A helical minibinder against the UPF0235 protein Dthio_PD3098

The starting design was a 91-residue minibinder that laid two helices against Dthio_PD3098, a UPF0235 protein from Desulfonatronospira. All structures and binding changes described here were computed, and none was measured in the laboratory.

Target sequence: MQADELIMPLRGQGLIRYSDTCMQFLERLDPETWILRVVLKPGADRDEVLGIHAGRLKISVKAPPVDGKANKALCIFLSRSLGIRKKQVWIQRGLQSRNKDLIVSGVAGTVFNALKHVQ

Starting binder: PPLSPSSRRILRRRIRRHQRDLAEDLIRIIRSGDRKLARAHLNFLLFRFDDDDDDGDEDEEFRGDRIFLRNNFKNPDEVIRVLERIIRKLQ

The two are predicted to dock like this:
Amino acid sequence: MQADELIMPLRGQGLIRYSDTCMQFLERLDPETWILRVVLKPGADRDEVLGIHAGRLKISVKAPPVDGKANKALCIFLSRSLGIRKKQVWIQRGLQSRNKDLIVSGVAGTVFNALKHVQ
Amino acid sequence: PPLSPSSRRILRRRIRRHQRDLAEDLIRIIRSGDRKLARAHLNFLLFRFDDDDDDGDEDEEFRGDRIFLRNNFKNPDEVIRVLERIIRKLQ
Repeated sequence: MQADELIMPLRGQGLIRYSDTCMQFLERLDPETWILRVVLKPGADRDEVLGIHAGRLKISVKAPPVDGKANKALCIFLSRSLGIRKKQVWIQRGLQSRNKDLIVSGVAGTVFNALKHVQ
Repeated sequence: PPLSPSSRRILRRRIRRHQRDLAEDLIRIIRSGDRKLARAHLNFLLFRFDDDDDDGDEDEEFRGDRIFLRNNFKNPDEVIRVLERIIRKLQ
């Protein structure tokens, strides 16, 4: 059975196609508000999207995991990557965890196509 | 890219709830005595209240509180009093 997920509506609940992978790291709260599920790798060589790990988008940041620096860097990286304002992205859950649920607000779901999968 | 009035209202409400949660969490952390964690949360809270966006009166509402917290975080009791004021403003 071929994956019917490839024909799912772009704005419906559930999966949004991103390259050849499911966007299981997204959940829609309302038409313009989303939960973005992330696993953060701080202290890396680059700020970048590394792929998907256990249903979360894996993101690295150069900033170290001290004094809230990695959390700031994550929010800034995502705002720049999505082309939105810093205040439209925040960590809703997981300030002290590598597993983070972020709110992204004021955007249509297609904006997340900018988070292309590295591998 | 300008948001519609209804979208801007929803965003503002969500941001204010998030800001209140951050302040409440920081009070708990300060009272626990974990100074390293309190510093990390304070820095993130200040980042979330530091808005370069010129939406006018919203930024001015917390300007004095931000300046105080950035400059006067040596005394936990004073920090808690300011955080409690922020929480009241966000209710």

The binder's first helix covered the target's strand residue Trp90 with Leu11, Arg14, Ile15 and His18, while Arg14 also formed a salt bridge with target Asp30. From the second helix, Phe44 and Phe47 rested against the target helix bearing Cys75, and Arg48 hydrogen-bonded to the backbone of target Lys86 and Val89. Each trial made substitutions in the current lead, initially this design, and was judged against it.

In trial 1, with Arg14Tyr + Phe47Tyr applied, predicted binding weakened sharply. Tyr14 still lay against target Thr33 and Trp90 but, lacking a charge, lost the salt bridge to Asp30. Tyr47 kept the same target neighbours as phenylalanine, possibly placing a hydroxyl where it had no partner. Either change could have been responsible.

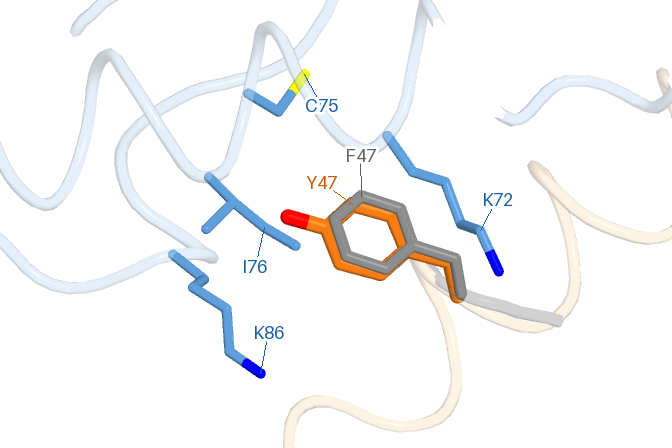
Phe47Tyr beside target Lys72, Cys75, Ile76 and Lys86, with the old side chain gray, the new one orange and target residues blue. These views use one predicted model apiece and draw its polar contacts as dashes; the text follows the consensus of the predictions, so the two can differ.

The Ile29Val + Arg48Ile variant of trial 2 showed reduced predicted binding. Position 29, in the first helix, made no lasting target contact in either form. Isoleucine at 48 could not replace arginine's hydrogen bonds to the target backbone and only grazed Trp90, making it the likelier cause.

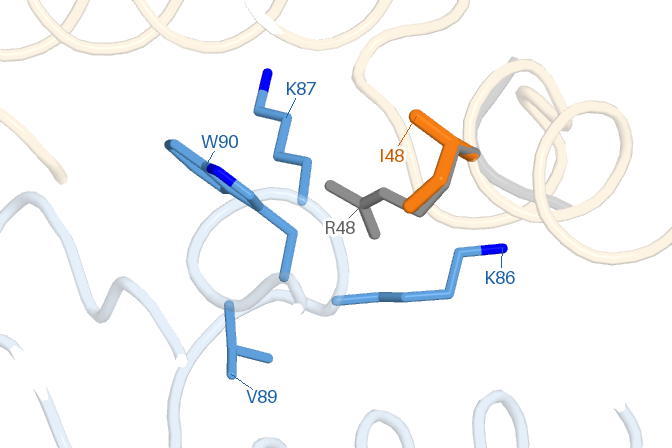
Arg48Ile with target Lys86, Lys87, Val89 and Trp90.

After Leu11Val + Asp50Tyr in trial 3, the computed affinity was much lower. The shorter valine kept target Gln88 but exchanged Trp90 for Ser105, and binder Ile15 lost touch with target Lys87. Loop position 50 stayed clear of the target, so leucine's reach to the tryptophan may have mattered.

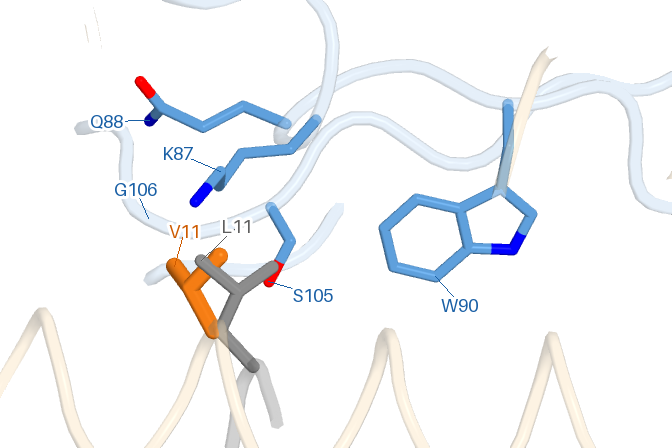
Leu11Val near target Gln88, Trp90 and Ser105.

In trial 4, Phe44Leu + Asp55His appeared to have little effect on modelled binding, and the current lead stayed. Leucine retained target Leu95 but gave up Asn71, Cys75 and Ile91. Loop position 55 had no regular contact before or after, while binder Arg39 settled against target Asp67. The ring at 44 was evidently dispensable in this combination.

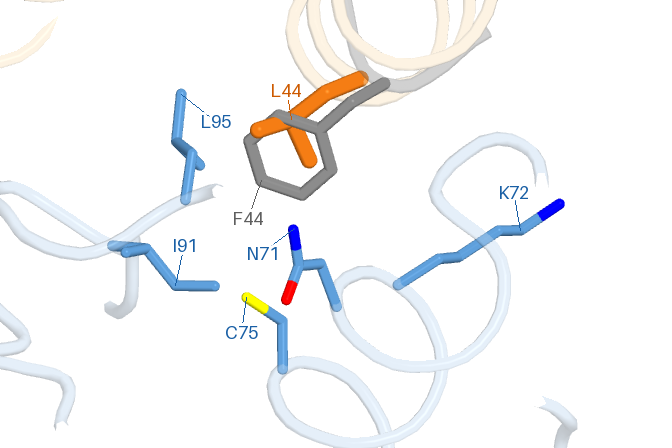
Phe44Leu with target Asn71, Cys75, Ile91 and Leu95.

When Leu3Glu + Asp53His was applied in trial 5, predicted binding weakened. Loop residue 3 traded its packing on target Gly106 for a salt bridge with Arg85, and His53 lost the aspartate's light contact with target Arg85 and Lys87. An exposed ion pair competes with water and may have been poor compensation.

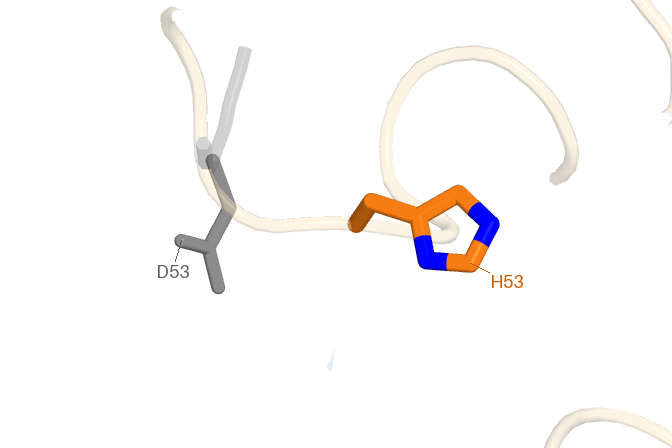
Asp53His, with the old binder laid onto the new pose and no target residue near enough to draw.

The His18Ile + Phe47Glu variant of trial 6 showed greatly reduced predicted binding. No reliable bound arrangement emerged. His18 had rested on target Trp90, and Phe47 on a patch including Cys75 and Ile76. A charge on that greasy surface would plausibly be costly, although its effect was not isolated.

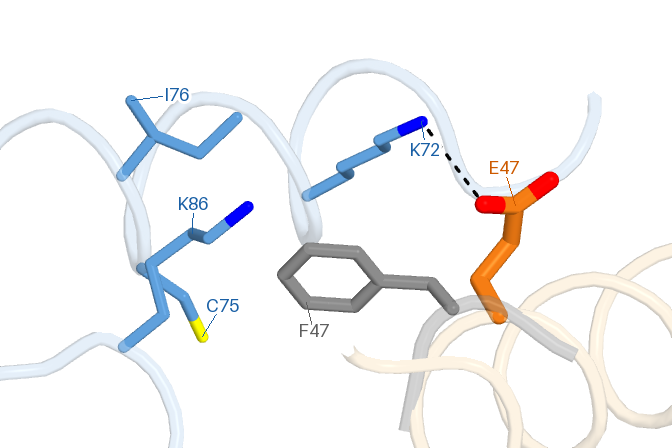
Phe47Glu with target Lys72, Cys75, Ile76 and Lys86.

After Leu37Val + Asp52Ser in trial 7, the computed affinity was higher, and this variant became the current lead. Valine in the second helix still met target Gln96, and serine in the loop brushed Lys86 as aspartate had. Binder Arg39 gained contact with target Asp67, but it had also done so in trials 4 and 5, so the contacts left the gain unexplained.

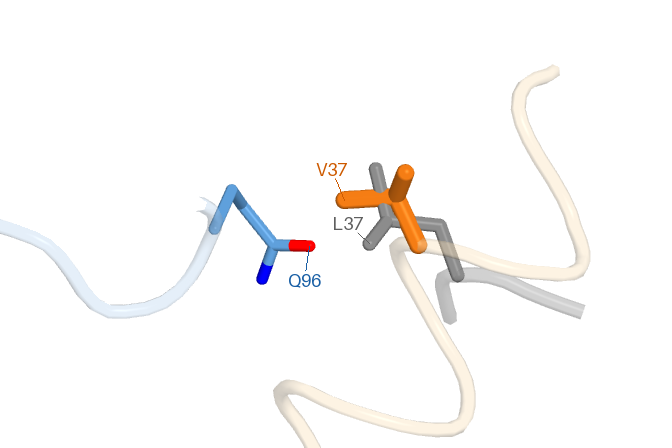
Leu37Val beside target Gln96.

In trial 8, Leu22Phe + Ala40Asn appeared to impair modelled binding severely. Phe22, in the first helix, pressed on target Trp90 and Leu95, where leucine had only skimmed Leu95. Asn40 left target Asp67 and hydrogen-bonded to Gln96 and the backbone of Gly68 and Leu95. Meanwhile binder Arg14 came away from target Thr33 and Trp90, suggesting that the added bulk had shifted the helices.

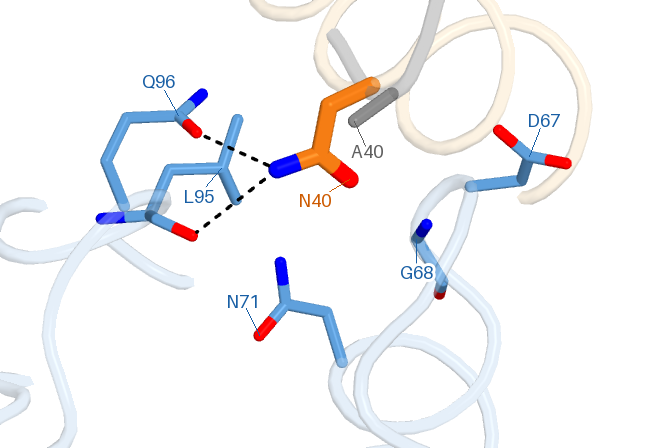
Ala40Asn among target Asp67, Gly68, Leu95 and Gln96.

With Leu3Pro + Phe44Thr applied in trial 9, predicted binding fell steeply. Proline made only glancing contact with target Arg85 and Gly106, and binder Asp53 lost a salt bridge to Arg85. Threonine retained just target Leu95, as leucine had without penalty in trial 4. The damage may therefore have come from position 3, or from threonine's polarity and poor fit to a helix.

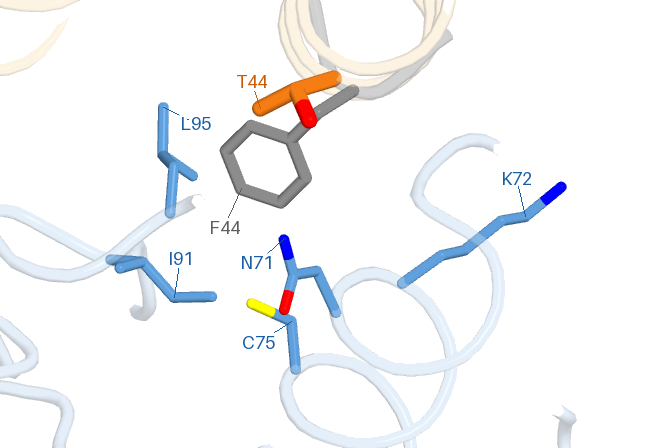
Phe44Thr with target Asn71, Cys75, Ile91 and Leu95.

The Leu11Tyr + Phe44Trp variant of trial 10 showed far weaker predicted binding. The complex could not be placed with confidence. Both substitutions enlarged interface side chains, one against target Lys87, Gln88 and Trp90 and the other between Cys75 and Leu95, so crowding at either site was plausible.

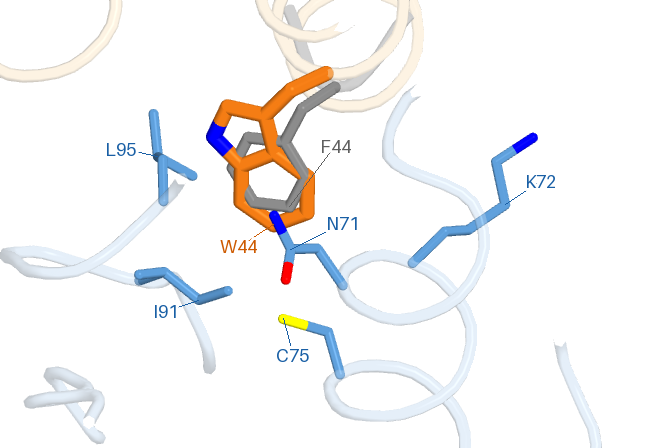
Phe44Trp with target Asn71, Cys75, Ile91 and Leu95.

After Leu3Met + Leu22Met in trial 11, the computed affinity was lower. Met3 left target Gly106 and merely brushed Arg85, while Met22 lost the faint contact with Leu95. Binder Phe44 and Phe47 gained contacts, but Leu11 lost target Lys87. Flexible methionine may have held these positions less firmly than branched leucine.

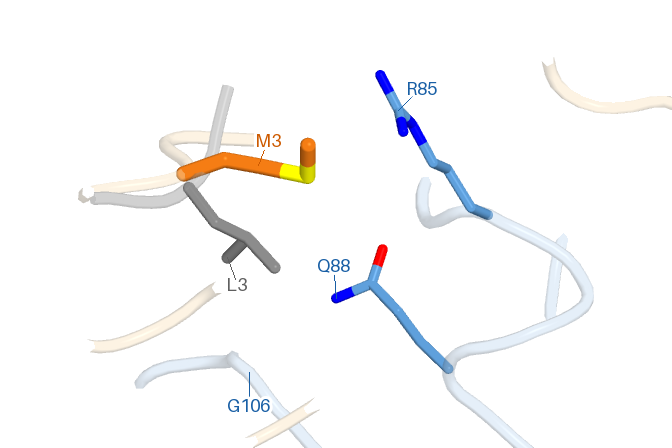
Leu3Met near target Arg85, Gln88 and Gly106.

In trial 12, Leu11Arg + Leu22Ala appeared to impair modelled binding heavily. No dependable pose was found. Arginine would have brought a positive charge near target Lys87, and alanine might have weakened the binder's own packing, though both explanations were conjecture.

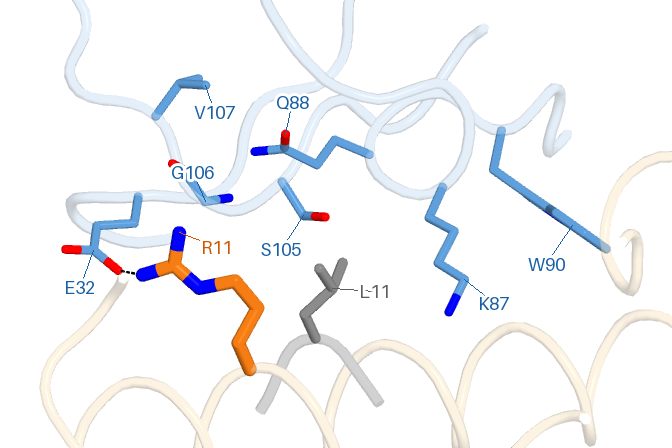
Leu11Arg near target Lys87, Gln88 and Trp90.

When Arg14Lys + Ile15Asn was applied in trial 13, predicted binding strengthened, and the variant became the current lead. Lysine preserved the salt bridge to target Asp30 and the contact with Trp90, though not Thr33. Asparagine replaced isoleucine's packing on target Lys87 and Trp90 with a hydrogen bond to the Lys87 backbone. Binder His18 gained a bond to the backbone of target Ile91 and Phe47 met target Lys86, while Arg48 lost its backbone bonds. The benefit could not be assigned to either substitution alone.

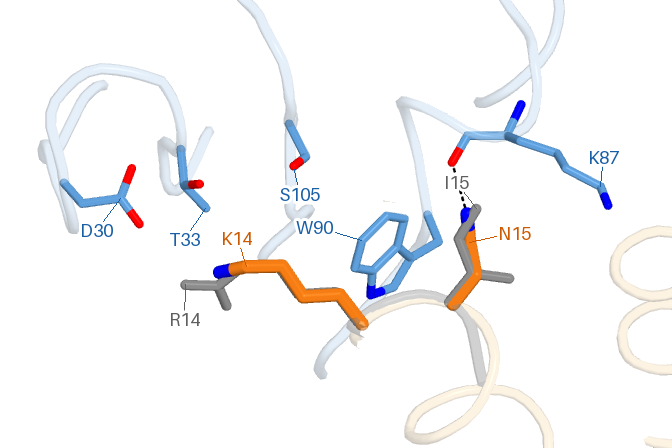
Arg14Lys + Ile15Asn with target Asp30, Thr33, Lys87 and Trp90.

The Asn15Thr + Val37Ala variant of trial 14 showed essentially unchanged predicted binding and was not kept. Threonine lost the bond to target Lys87, alanine scarcely reached Gln96, and binder His41 picked up target Leu95. Neither original contact seemed essential.

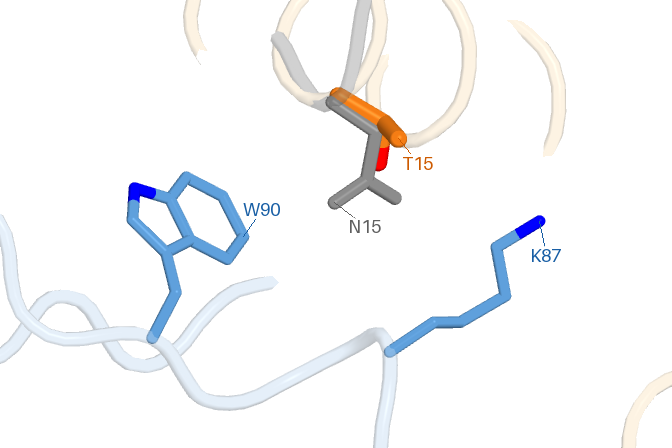
Asn15Thr beside target Lys87 and Trp90.

After Arg39Ala + Phe47Trp in trial 15, the computed affinity was much lower. Alanine abandoned target Asp67. Trp47 kept phenylalanine's neighbours and added a backbone hydrogen bond with target Lys86. Binder Arg48 regained backbone bonds, but it and Leu11 both left target Trp90, and His18 lost its bond to Ile91. The larger ring may have levered the binder off the strand.

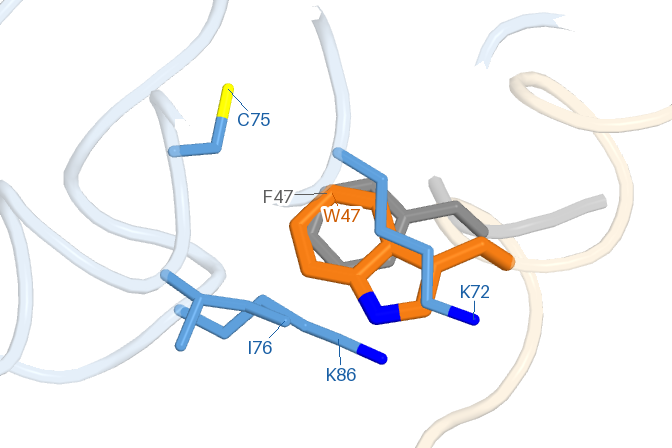
Phe47Trp with target Lys72, Cys75, Ile76 and Lys86.

In trial 16, Lys14Met + Asp54Ala appeared to impair modelled binding greatly. Methionine still lay on target Trp90 but could not pair with Asp30. Alanine removed the loop's salt bridges from position 54 to target Arg85 and Lys87, although binder Asp55 took over Arg85. As in trial 1, a large loss accompanied removal of the charge at 14.

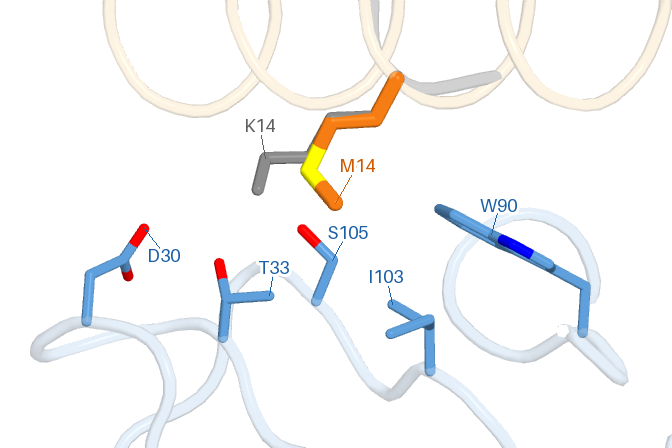
Lys14Met near target Asp30, Thr33 and Trp90.

With Leu3Tyr + Leu22Ile applied in trial 17, predicted binding weakened drastically. The pose became too uncertain to read contacts from. Tyrosine may have been ill-shaped for the site at target Gly106, or beta-branched isoleucine may have disturbed the first helix.

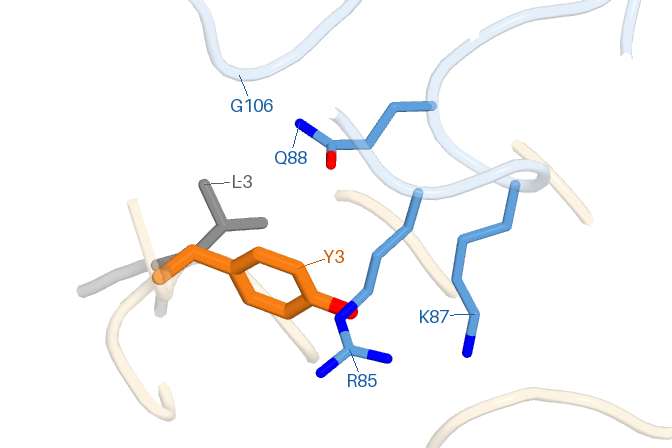
Leu3Tyr near target Arg85, Gln88 and Gly106.

The Ala40Ser + Phe44Tyr variant of trial 18 showed improved predicted binding and became the current lead. Serine stayed against target Asp67 and added a hydrogen bond to the Gly68 backbone. Tyrosine kept the ring's contacts with target Asn71, Cys75, Ile91 and Leu95 and bonded to the Ile91 backbone, which binder His18 released. Binder Arg48 recovered bonds to target Lys86 and Val89, while Phe47 left Lys86. Each hydroxyl seemed to find a partner without sacrificing its own residue's packing, though their contributions were not separated.

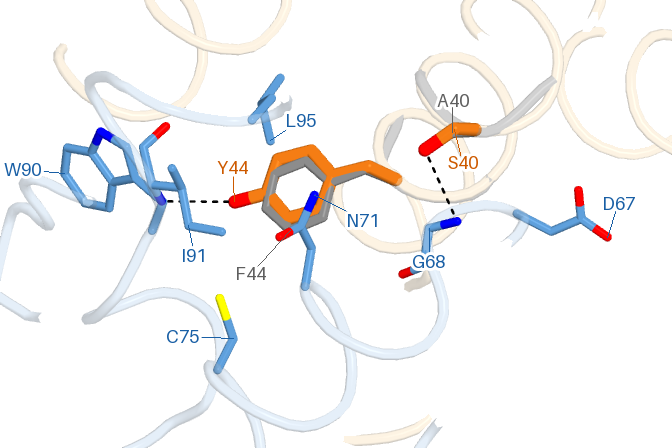
Phe44Tyr + Ala40Ser with target Asp67, Gly68, Asn71, Cys75, Ile91 and Leu95.

That variant was the best overall, carrying Arg14Lys + Ile15Asn + Leu37Val + Ala40Ser + Phe44Tyr + Asp52Ser. Its interface was modelled with confidence, and its predicted binding far exceeded that of the starting design.

Final binder: PPLSPSSRRILRRKNRRHQRDLAEDLIRIIRSGDRKVARSHLNYLLFRFDDSDDDGDEDEEFRGDRIFLRNNFKNPDEVIRVLERIIRKLQ

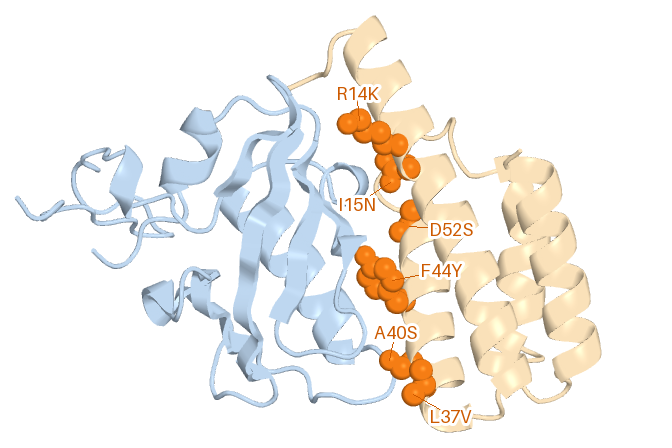
The whole final complex, with the target pale blue, the binder pale orange and side chains that differ from the start as orange spheres.

The predictions favored a binder that covered target Trp90 and the patch around Cys75 while bonding to the backbone beside them, though every preference was inferred from paired substitutions. On the first helix, they favored leucine at 11 against Trp90 and a positive charge at 14 for Asp30. On the second, they favored phenylalanine at 47, arginine at 48, and a small serine at 40 together with tyrosine at 44, where leucine had also been tolerated. Leucines at 3 and 22 were best retained, and acidic loop residues suited target Arg85 and Lys87, whereas positions 15 and 37 accepted smaller side chains. The changes to avoid were a neutral residue at 14, a shorter or bulkier one at 11, tryptophan or threonine at 44, asparagine at 40, and tyrosine, tryptophan or glutamate at 47. Added contacts tended to go with better predicted binding only when the coverage of Trp90 and the pairing with Asp30 survived.